Client: The target is a PqqD family protein from Janibacter.

Target sequence: MTHWRIAPGVAWVGDAHRVALVDTRRGAQAVPMHVQAPFAALWTALGDGPVAQADLEVAAAGVVDEGEVVAFVASFVESLGGLGVVEEVTP

Starting nanobody: EVQLVESGGGLVQPGGSLRLSCAASGFTDDIPVMAWYRQAPGKGRELVAGIYRSRITYYADSVKGRFTISRDNAKNTLYLQMNSLRPEDTAVYYCAASEVDGLFESDLRHWGQGTLVTVSS

The predicted pose of the binder on its target:
């Protein structure tokens, strides 16, 4: 089962409506980024721990229509994973 | 070349309604995110409403229940139906779009020139 976490070194504040994050690993090149709703809700669902992708899908069901849950979560982890701010965790 | 063209702005009395349109052209694929922003004189630009992945809608608290965002994917046209308008809704309204997932505010790289909405007696 695939698990995801916020990458170590990424600082963030916010709530389900809006999140501000900074990838501190970029040093002087770090730029604050603001995650919009509805994606901020998924970010807060990651919280402090590894979260199973199925549990992200449960959280997404409160945000998007049932038929969009899988694609919404996949888009979220793919995009943030590509930036390196969210990463897959292997048990 | 991507273009966004807003229309439908104008002068309207408080309590009135107005429908904004944004025609999008030059996109080769689906447009993951389209949104309406507004900027009142002397204030910063703020998100009014957005559509993500053609179905996921978001509304600022100040417009919930009064504004409805919708999109005609066949025409690549974004709409904003504004009901129960108030003087504080007076602003230039901008259409914005992202060719990527639009998770970040900075992903909105395409903007129209804006259409003025004035709500006054």
């Amino acid at each position: 089962m695939t698990h995801w976490r916020i990458a170590p070194g990424v600082a963030w504040v916010g709530d389900a409506h809006r999140v501000a994050l900074v990838d501190t690993r970029r040093g002087a090149q770090a730029v604050p980024m603001h995650v919009q709703a509805p994606f901020a809700a998924l970010w807060t669902a990651l919280g402090d721990g590894p979260v199973a992708q199925a549990d992200l899908e449960v959280a997404a069901a409160g945000v998007v229509d049932e038929g969009e849950v899988v694609a919404f979560v996949a888009s979220f982890v793919e995009s943030l994973g590509g930036l390196g701010v969210v990463e897959e965790v292997t048990p | 070349e991507v273009q966004l063209v807003e229309s439908g702005g104008g002068l309207v009395q408080p309590g009135g309604s107005l429908r904004l349109s944004c025609a999008a052209s030059g996109f080769t694929d689906d447009i993951p995110v389209m949104a309406w922003y507004r900027q009142a004189p002397g204030k910063g630009r703020e998100l009014v409403a957005g559509i993500y992945r053609s179905r996921i809608t978001y509304y600022a608290d100040s417009v919930k229940g009064r504004f409805t965002i919708s999109r005609d994917n066949a025409k690549n046209t974004l709409y904003l139906q504004m009901n129960s308008l108030r003087p504080e809704d007076t602003a230039v309204y901008y259409c914005a779009a992202s060719e990527v997932d639009g998770l970040f505010e900075s992903d909105l790289r395409h903007w129209g020139q804006g259409t003025l909405v004035t709500v006054s007696s």

Consultant: All structures and binding effects here are computed predictions, not experimental measurements.

Client: The first trial is Gly102Leu in the binder's CDR3, numbering sequentially along each chain. The glycine backbone hydrogen-bonds to target Gln36. Can this variant out-bind the starting design?

Consultant: No, it is predicted to fall short, and no reliable bound arrangement emerges. The loop may need glycine's flexibility or small size here. The starting sequence remains the working design.

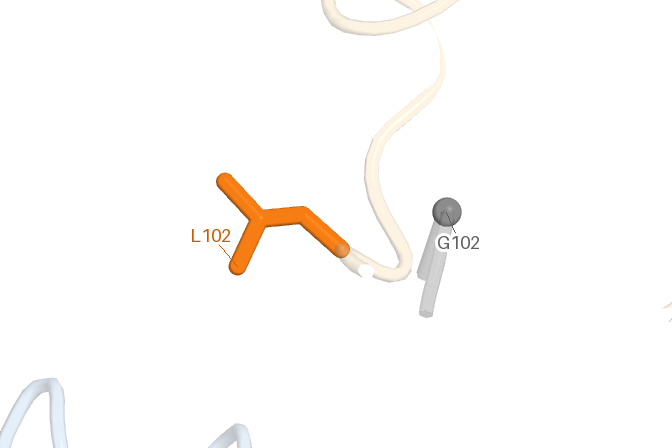
Gly102Leu has no target residue near enough to draw; close-ups show old side chains in gray, new ones in orange and target residues in blue. Here and below, any dashes link polar atoms that lie close in one sampled model; a bond that most other predictions lack is treated as absent in the text.

Client: Binder Leu103 pairs backbone to backbone with target Gln36 and rests against target Phe39, Phe76, Ser79 and Leu80. If the working design acquires Leu103His, which way does binding move?

Consultant: Probably nowhere; predicted binding stays flat, so leucine stays. Histidine keeps the backbone pairing, loses target Phe76 and adds hydrogen bonds to target Ser75 and Ser79, while binder Arg53 loses its own bond to that Ser75. The gains and losses plausibly cancel.

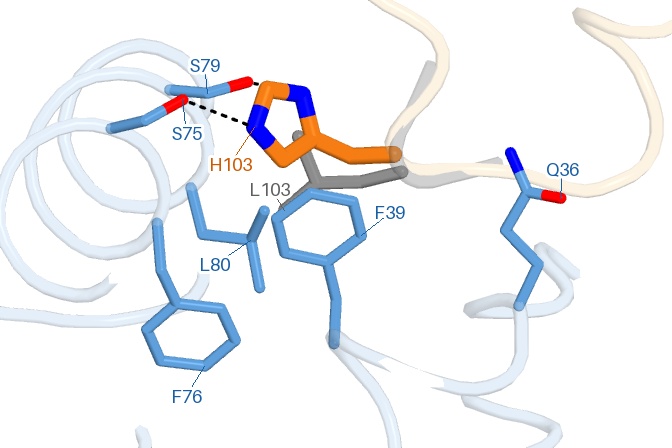
Leu103His with target Gln36, Phe39, Ser75, Phe76, Ser79 and Leu80.

Client: Next is Tyr52Gln/Phe104Gly/Glu105Ala. In CDR2, Tyr52 contacts target Pro38 and Phe39. In CDR3, Phe104 sits against target Met33, Val35, Leu80 and Leu83, while Glu105 forms a salt bridge with target Arg18 and a backbone bond with target His34. Should we expect improvement?

Consultant: No, expect a steep decline, with no dependable model of the complex. Removing two aromatic rings and a charge probably strips away much of the interface, though the blame cannot be divided.

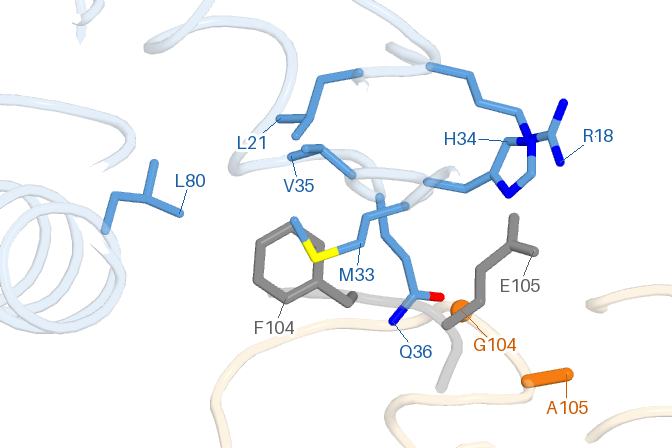
Phe104Gly/Glu105Ala in overlay, with target Arg18, Met33, His34, Val35 and Leu80.

Client: Ser106 in CDR3 has no consistent target contact. Can Ser106Glu out-bind the working design?

Consultant: Yes, it is predicted to, and the mutation is carried forward. Glutamate lies against target Met33 and His34 and hydrogen-bonds to that histidine, including its backbone. Binder Phe104 also gains contact with it. The longer side chain seems to reach polar partners that serine cannot.

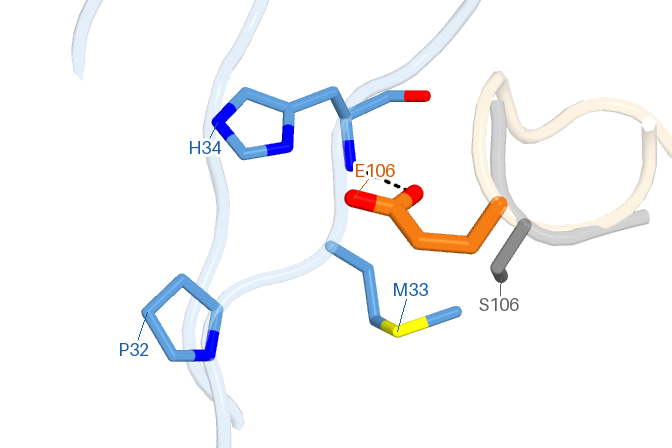
Ser106Glu with target Pro32, Met33 and His34.

Client: Ile56 in CDR2 nestles against target Val64, Glu68 and Phe72. Supposing we add Ile56Asn, where does binding go?

Consultant: Sharply downward, the predictions say, and the binder's placement becomes uncertain. Asparagine's polar amide is probably a poor substitute for a branched hydrocarbon beside valine and phenylalanine.

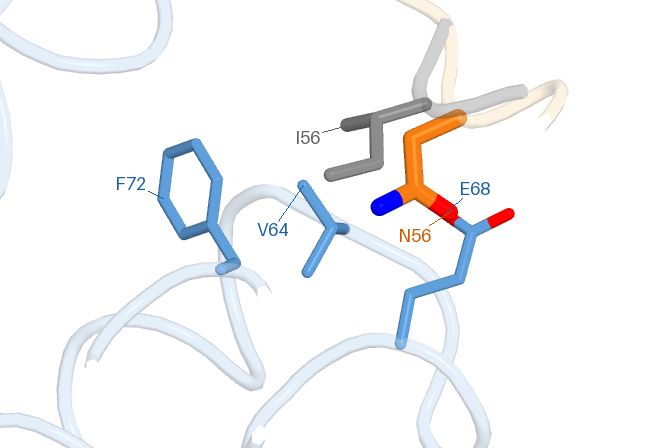
Ile56Asn in overlay, with target Val64, Glu68 and Phe72.

Client: Binder Tyr52 now hydrogen-bonds to target Gln36 besides touching Pro38 and Phe39. If we introduce Tyr52Ala, should the binder improve?

Consultant: No, expect a large decline. Alanine holds no lasting contact, and binder Phe104 loses its contact with target His34 and its backbone bond to target Gln36. The tyrosine may both cover the start of a target helix and help seat CDR3.

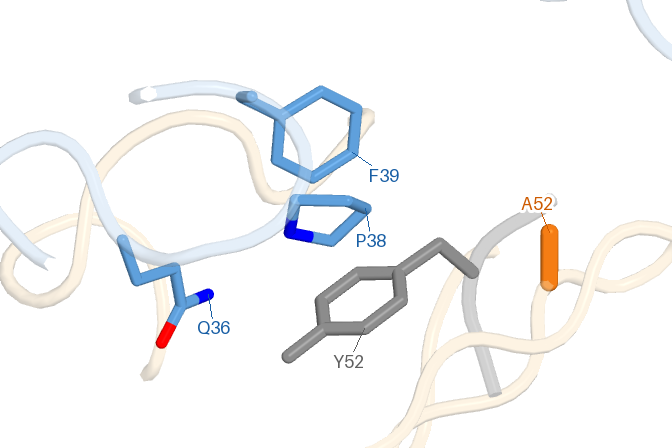
Tyr52Ala with target Gln36, Pro38 and Phe39.

Client: Tyr58 in CDR2 lies on target Ala37 and Pro38. Can Tyr58Trp beat the working design?

Consultant: Yes, it can in the predictions, so it is kept. Tryptophan retains both contacts and extends to target Gln36, probably because its larger ring system covers more surface. Neighbors adjust too: binder Arg55 gains a salt bridge with target Glu68, while binder Ile56 trades target Glu68 and Phe72 for Pro38.

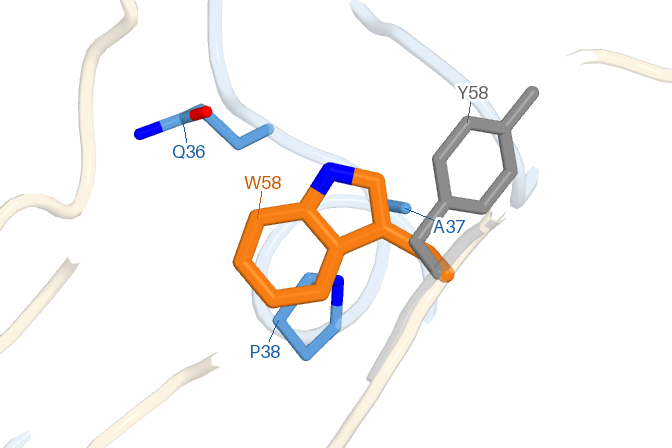
Tyr58Trp in overlay, with target Gln36, Ala37 and Pro38.

Client: Beside it, binder Thr57 makes no stable target contact. If the working design takes on Thr57Ile, which way does binding move?

Consultant: Downward, by prediction, so threonine stays. Isoleucine only grazes target Val64, and nearby contacts reshuffle, with binder Trp58 losing target Gln36. Any cost seems indirect; the contacts give no clear cause.

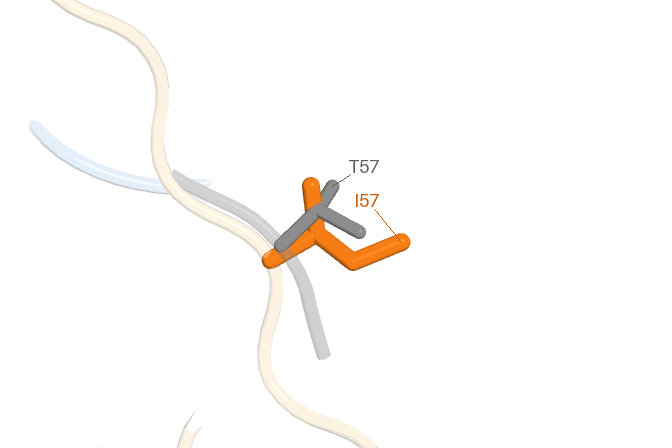
Thr57Ile in overlay, with no target residue near enough to draw.

Client: Consider Tyr52Phe/Trp58Tyr/Leu103Val. Binder Tyr52 currently touches target Phe39 and Phe72, and binder Trp58 spans target Gln36 to Pro38. Binder Leu103 still meets target Gln36, Phe39, Phe76, Ser79 and Leu80. Should we expect a better binder?

Consultant: No, expect a decline. On the target, the new phenylalanine touches only Phe39, the tyrosine only Pro38, and the valine Phe39 and Leu80, without the Gln36 backbone bond. Undoing the favorable tryptophan probably contributes, but the other mutations cannot be judged separately.

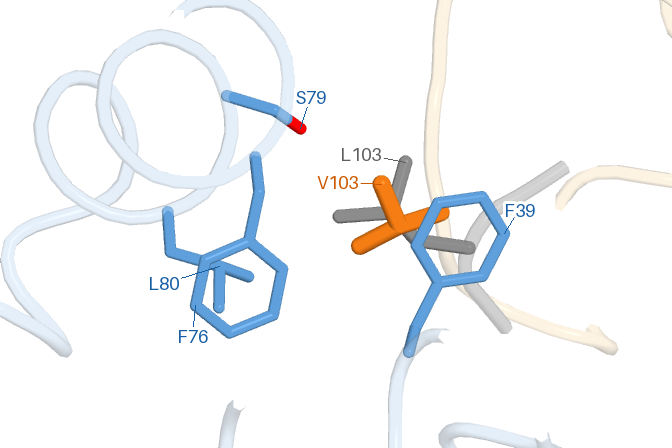
Leu103Val with target Phe39, Phe76, Ser79 and Leu80.

Client: Next comes Gly102Ser/Glu105Val/Glu106Ser. In the binder, Gly102 bonds to target Gln36, Glu105 engages target Arg18, His34 and Gln36, and Glu106 holds target Met33 and His34. Can this variant out-bind the working design?

Consultant: No, it is predicted to fall far short, and the binder shifts position. Its Ser102 bonds to target Ser79, its Val105 meets target His34, Val35 and Leu80, and its Ser106 takes over the backbone pairing with that histidine. The salt bridge to target Arg18 is gone, and binder Tyr52 leaves target Phe39 and Phe72. Losing both glutamates may let CDR3 slip along the target strand, though replacing glycine could also matter.

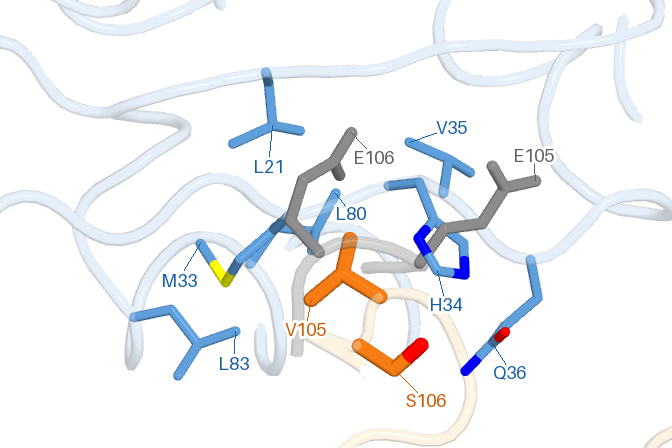
Glu105Val/Glu106Ser in overlay, with target Met33, His34, Val35, Gln36 and Leu80.

Client: Val33 in CDR1 just brushes target Gln36, binder Leu103 covers the patch around target Phe39 and Leu80, and binder Glu105 pairs with target Arg18. With Val33Leu/Leu103Asp/Glu105His, where would binding head?

Consultant: Far downward, according to the predictions, with no trustworthy bound structure. Placing a charge against a hydrophobic patch and removing an arginine's acidic partner are both plausible causes, but neither is isolated.

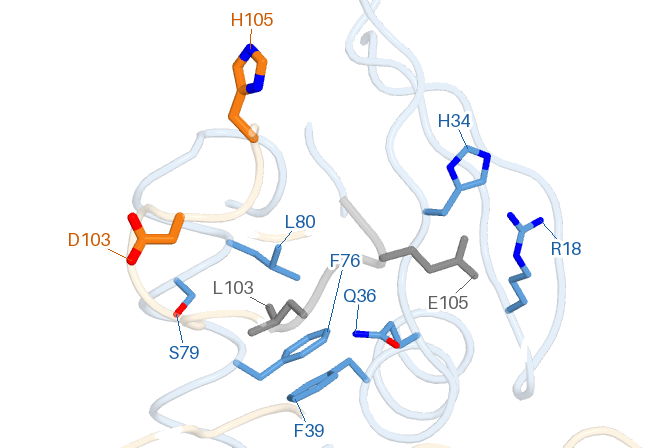
Leu103Asp/Glu105His in overlay, with target Arg18, His34, Phe39, Phe76 and Leu80.

Client: Now take Val33Asp/Glu99Asp/Leu103Val. Binder Val33 and Leu103 have those same contacts, and Glu99 in CDR3 has no regular target partner. Should we expect the binder to improve?

Consultant: Yes, improvement is expected, and all three mutations join the working design. Neither aspartate steadily touches the target. Valine keeps the backbone bond to target Gln36 and contact with Phe39 and Leu80, giving up Phe76 and Ser79. Binder Tyr52 and Arg53 regain hydrogen bonds to target Gln36 and Ser75, respectively, although binder Trp58 loses target Gln36. The loops may settle better together, but no single mutation can take the credit.

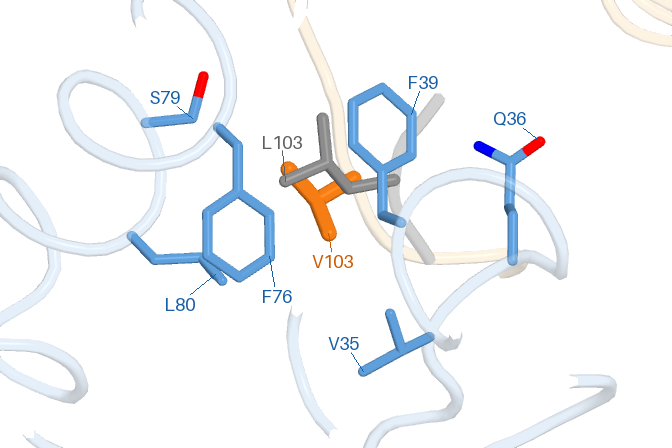
Leu103Val with target Val35, Gln36, Phe39, Phe76, Ser79 and Leu80.

Client: Binder Tyr52 again bonds to target Gln36 and leans on Pro38 and Phe39. Can Tyr52Thr outdo the working design?

Consultant: No, its predicted binding is much weaker. Threonine makes no sustained contact, and binder Arg53 loses its bond to target Ser75. A hydroxyl on a short side chain apparently cannot replace the ring's reach and surface.

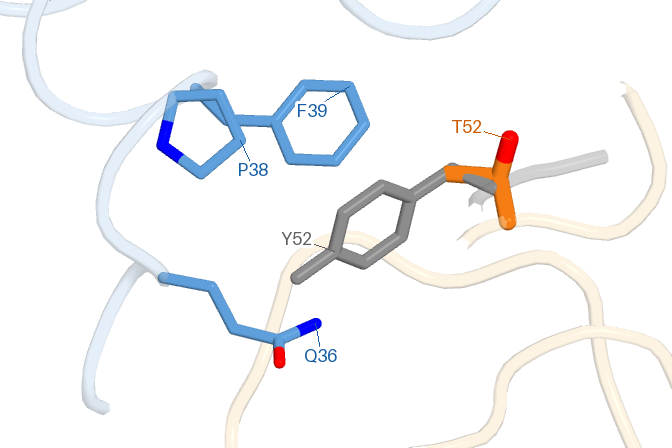
Tyr52Thr with target Gln36, Pro38 and Phe39.

Client: Binder Thr57 now skims target Val64, Asp65 and Glu68. If this working design acquires Thr57Ile, which way does binding move?

Consultant: Probably nowhere; the prediction is about level, and threonine is retained. Isoleucine again only brushes target Val64. Its earlier penalty seems to depend on the surrounding sequence, but it helps in neither setting.

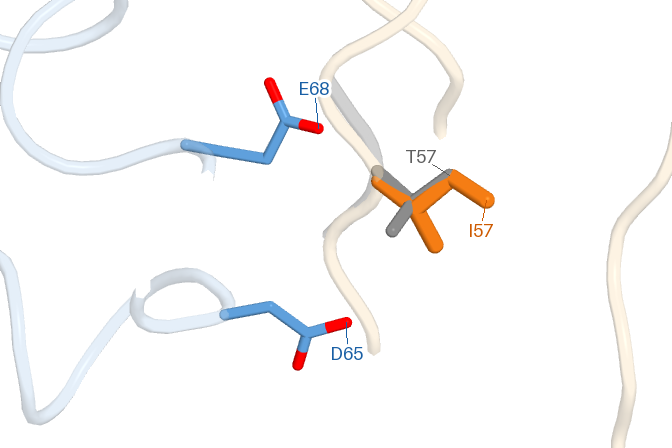
Thr57Ile with target Asp65 and Glu68.

Client: Binder Glu105 forms a salt bridge with target Arg18, pairs with the backbone of target His34 and lies against that residue and Gln36. Should we expect Glu105Asp to improve things?

Consultant: No, expect a large drop. Only the backbone bond survives. Aspartate has the same charge but is one methylene shorter, which suggests that the charge must also reach far enough.

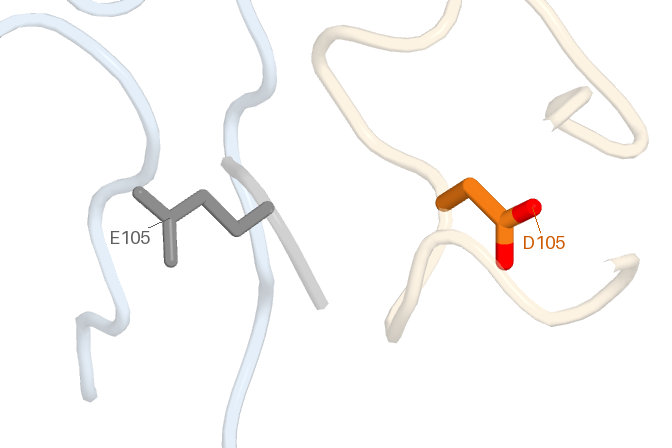
Glu105Asp in overlay, with no target residue near enough to draw.

Client: Arg55 in CDR2 makes only glancing contact with target Glu68 and Ala71. Can Arg55Leu out-bind the working design?

Consultant: No, it is predicted to fall far short. Leucine grazes the same residues, and binder Phe104 loses target Leu21, which hardly explains so large a drop. Attraction to target Glu68, this arginine's salt-bridge partner in some earlier designs, may still matter.

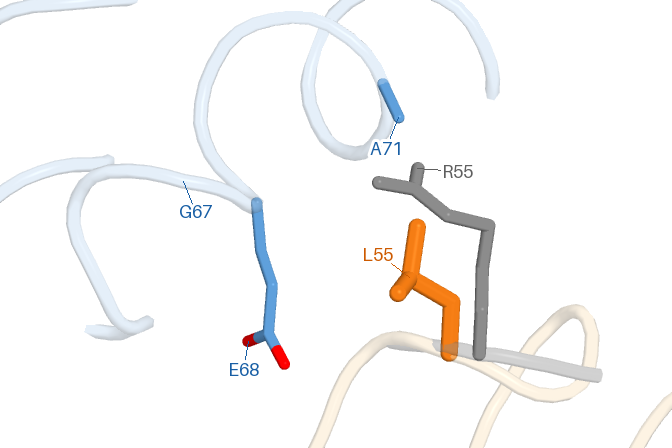
Arg55Leu with target Gly67, Glu68 and Ala71.

Client: Which design comes out best overall?

Consultant: The one carrying Val33Asp/Tyr58Trp/Glu99Asp/Leu103Val/Ser106Glu. It is predicted to bind far better than the start, and its interface is modelled with confidence.

Its sequence: EVQLVESGGGLVQPGGSLRLSCAASGFTDDIPDMAWYRQAPGKGRELVAGIYRSRITWYADSVKGRFTISRDNAKNTLYLQMNSLRPEDTAVYYCAASDVDGVFEEDLRHWGQGTLVTVSS

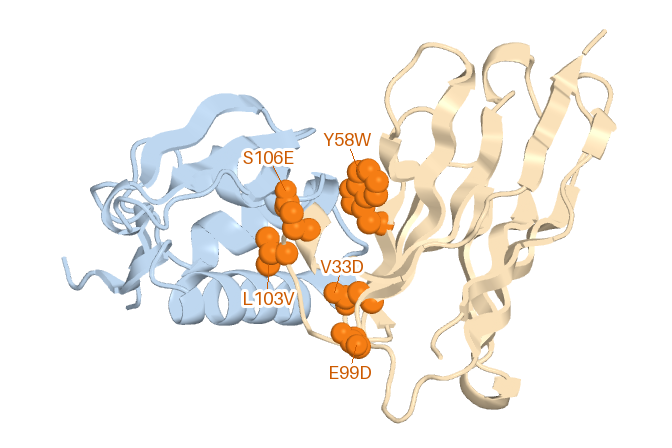
The whole final complex, with the target pale blue, the binder pale orange and side chains that differ from the start as orange spheres.

Client: What does this target want from a binder?

Consultant: The predictions favor a CDR3 that pairs its backbone with target His34 and Gln36. Along that loop, they favor Phe104 against target Leu21, Met33, Val35, Leu80 and Leu83, a full-length glutamate at 105 for target Arg18, and another at 106 for target His34. Binder position 103, facing target Phe39 and Leu80, is more tolerant: leucine and histidine fare alike, and valine serves alongside Asp33 and Asp99.

In CDR2, they favor large aromatics, Tyr52 and Trp58, around target Pro38, hydrophobic Ile56 against target Val64 and Phe72, and keeping Arg55 despite its sparse contacts. On the binder, they argue against small residues at 52, leucine at 55 or 102, asparagine at 56 and aspartate at 105, and show no benefit from isoleucine at 57. Aspartate at 103 and glycine at 104 also look unfavorable, though each appears only alongside other mutations.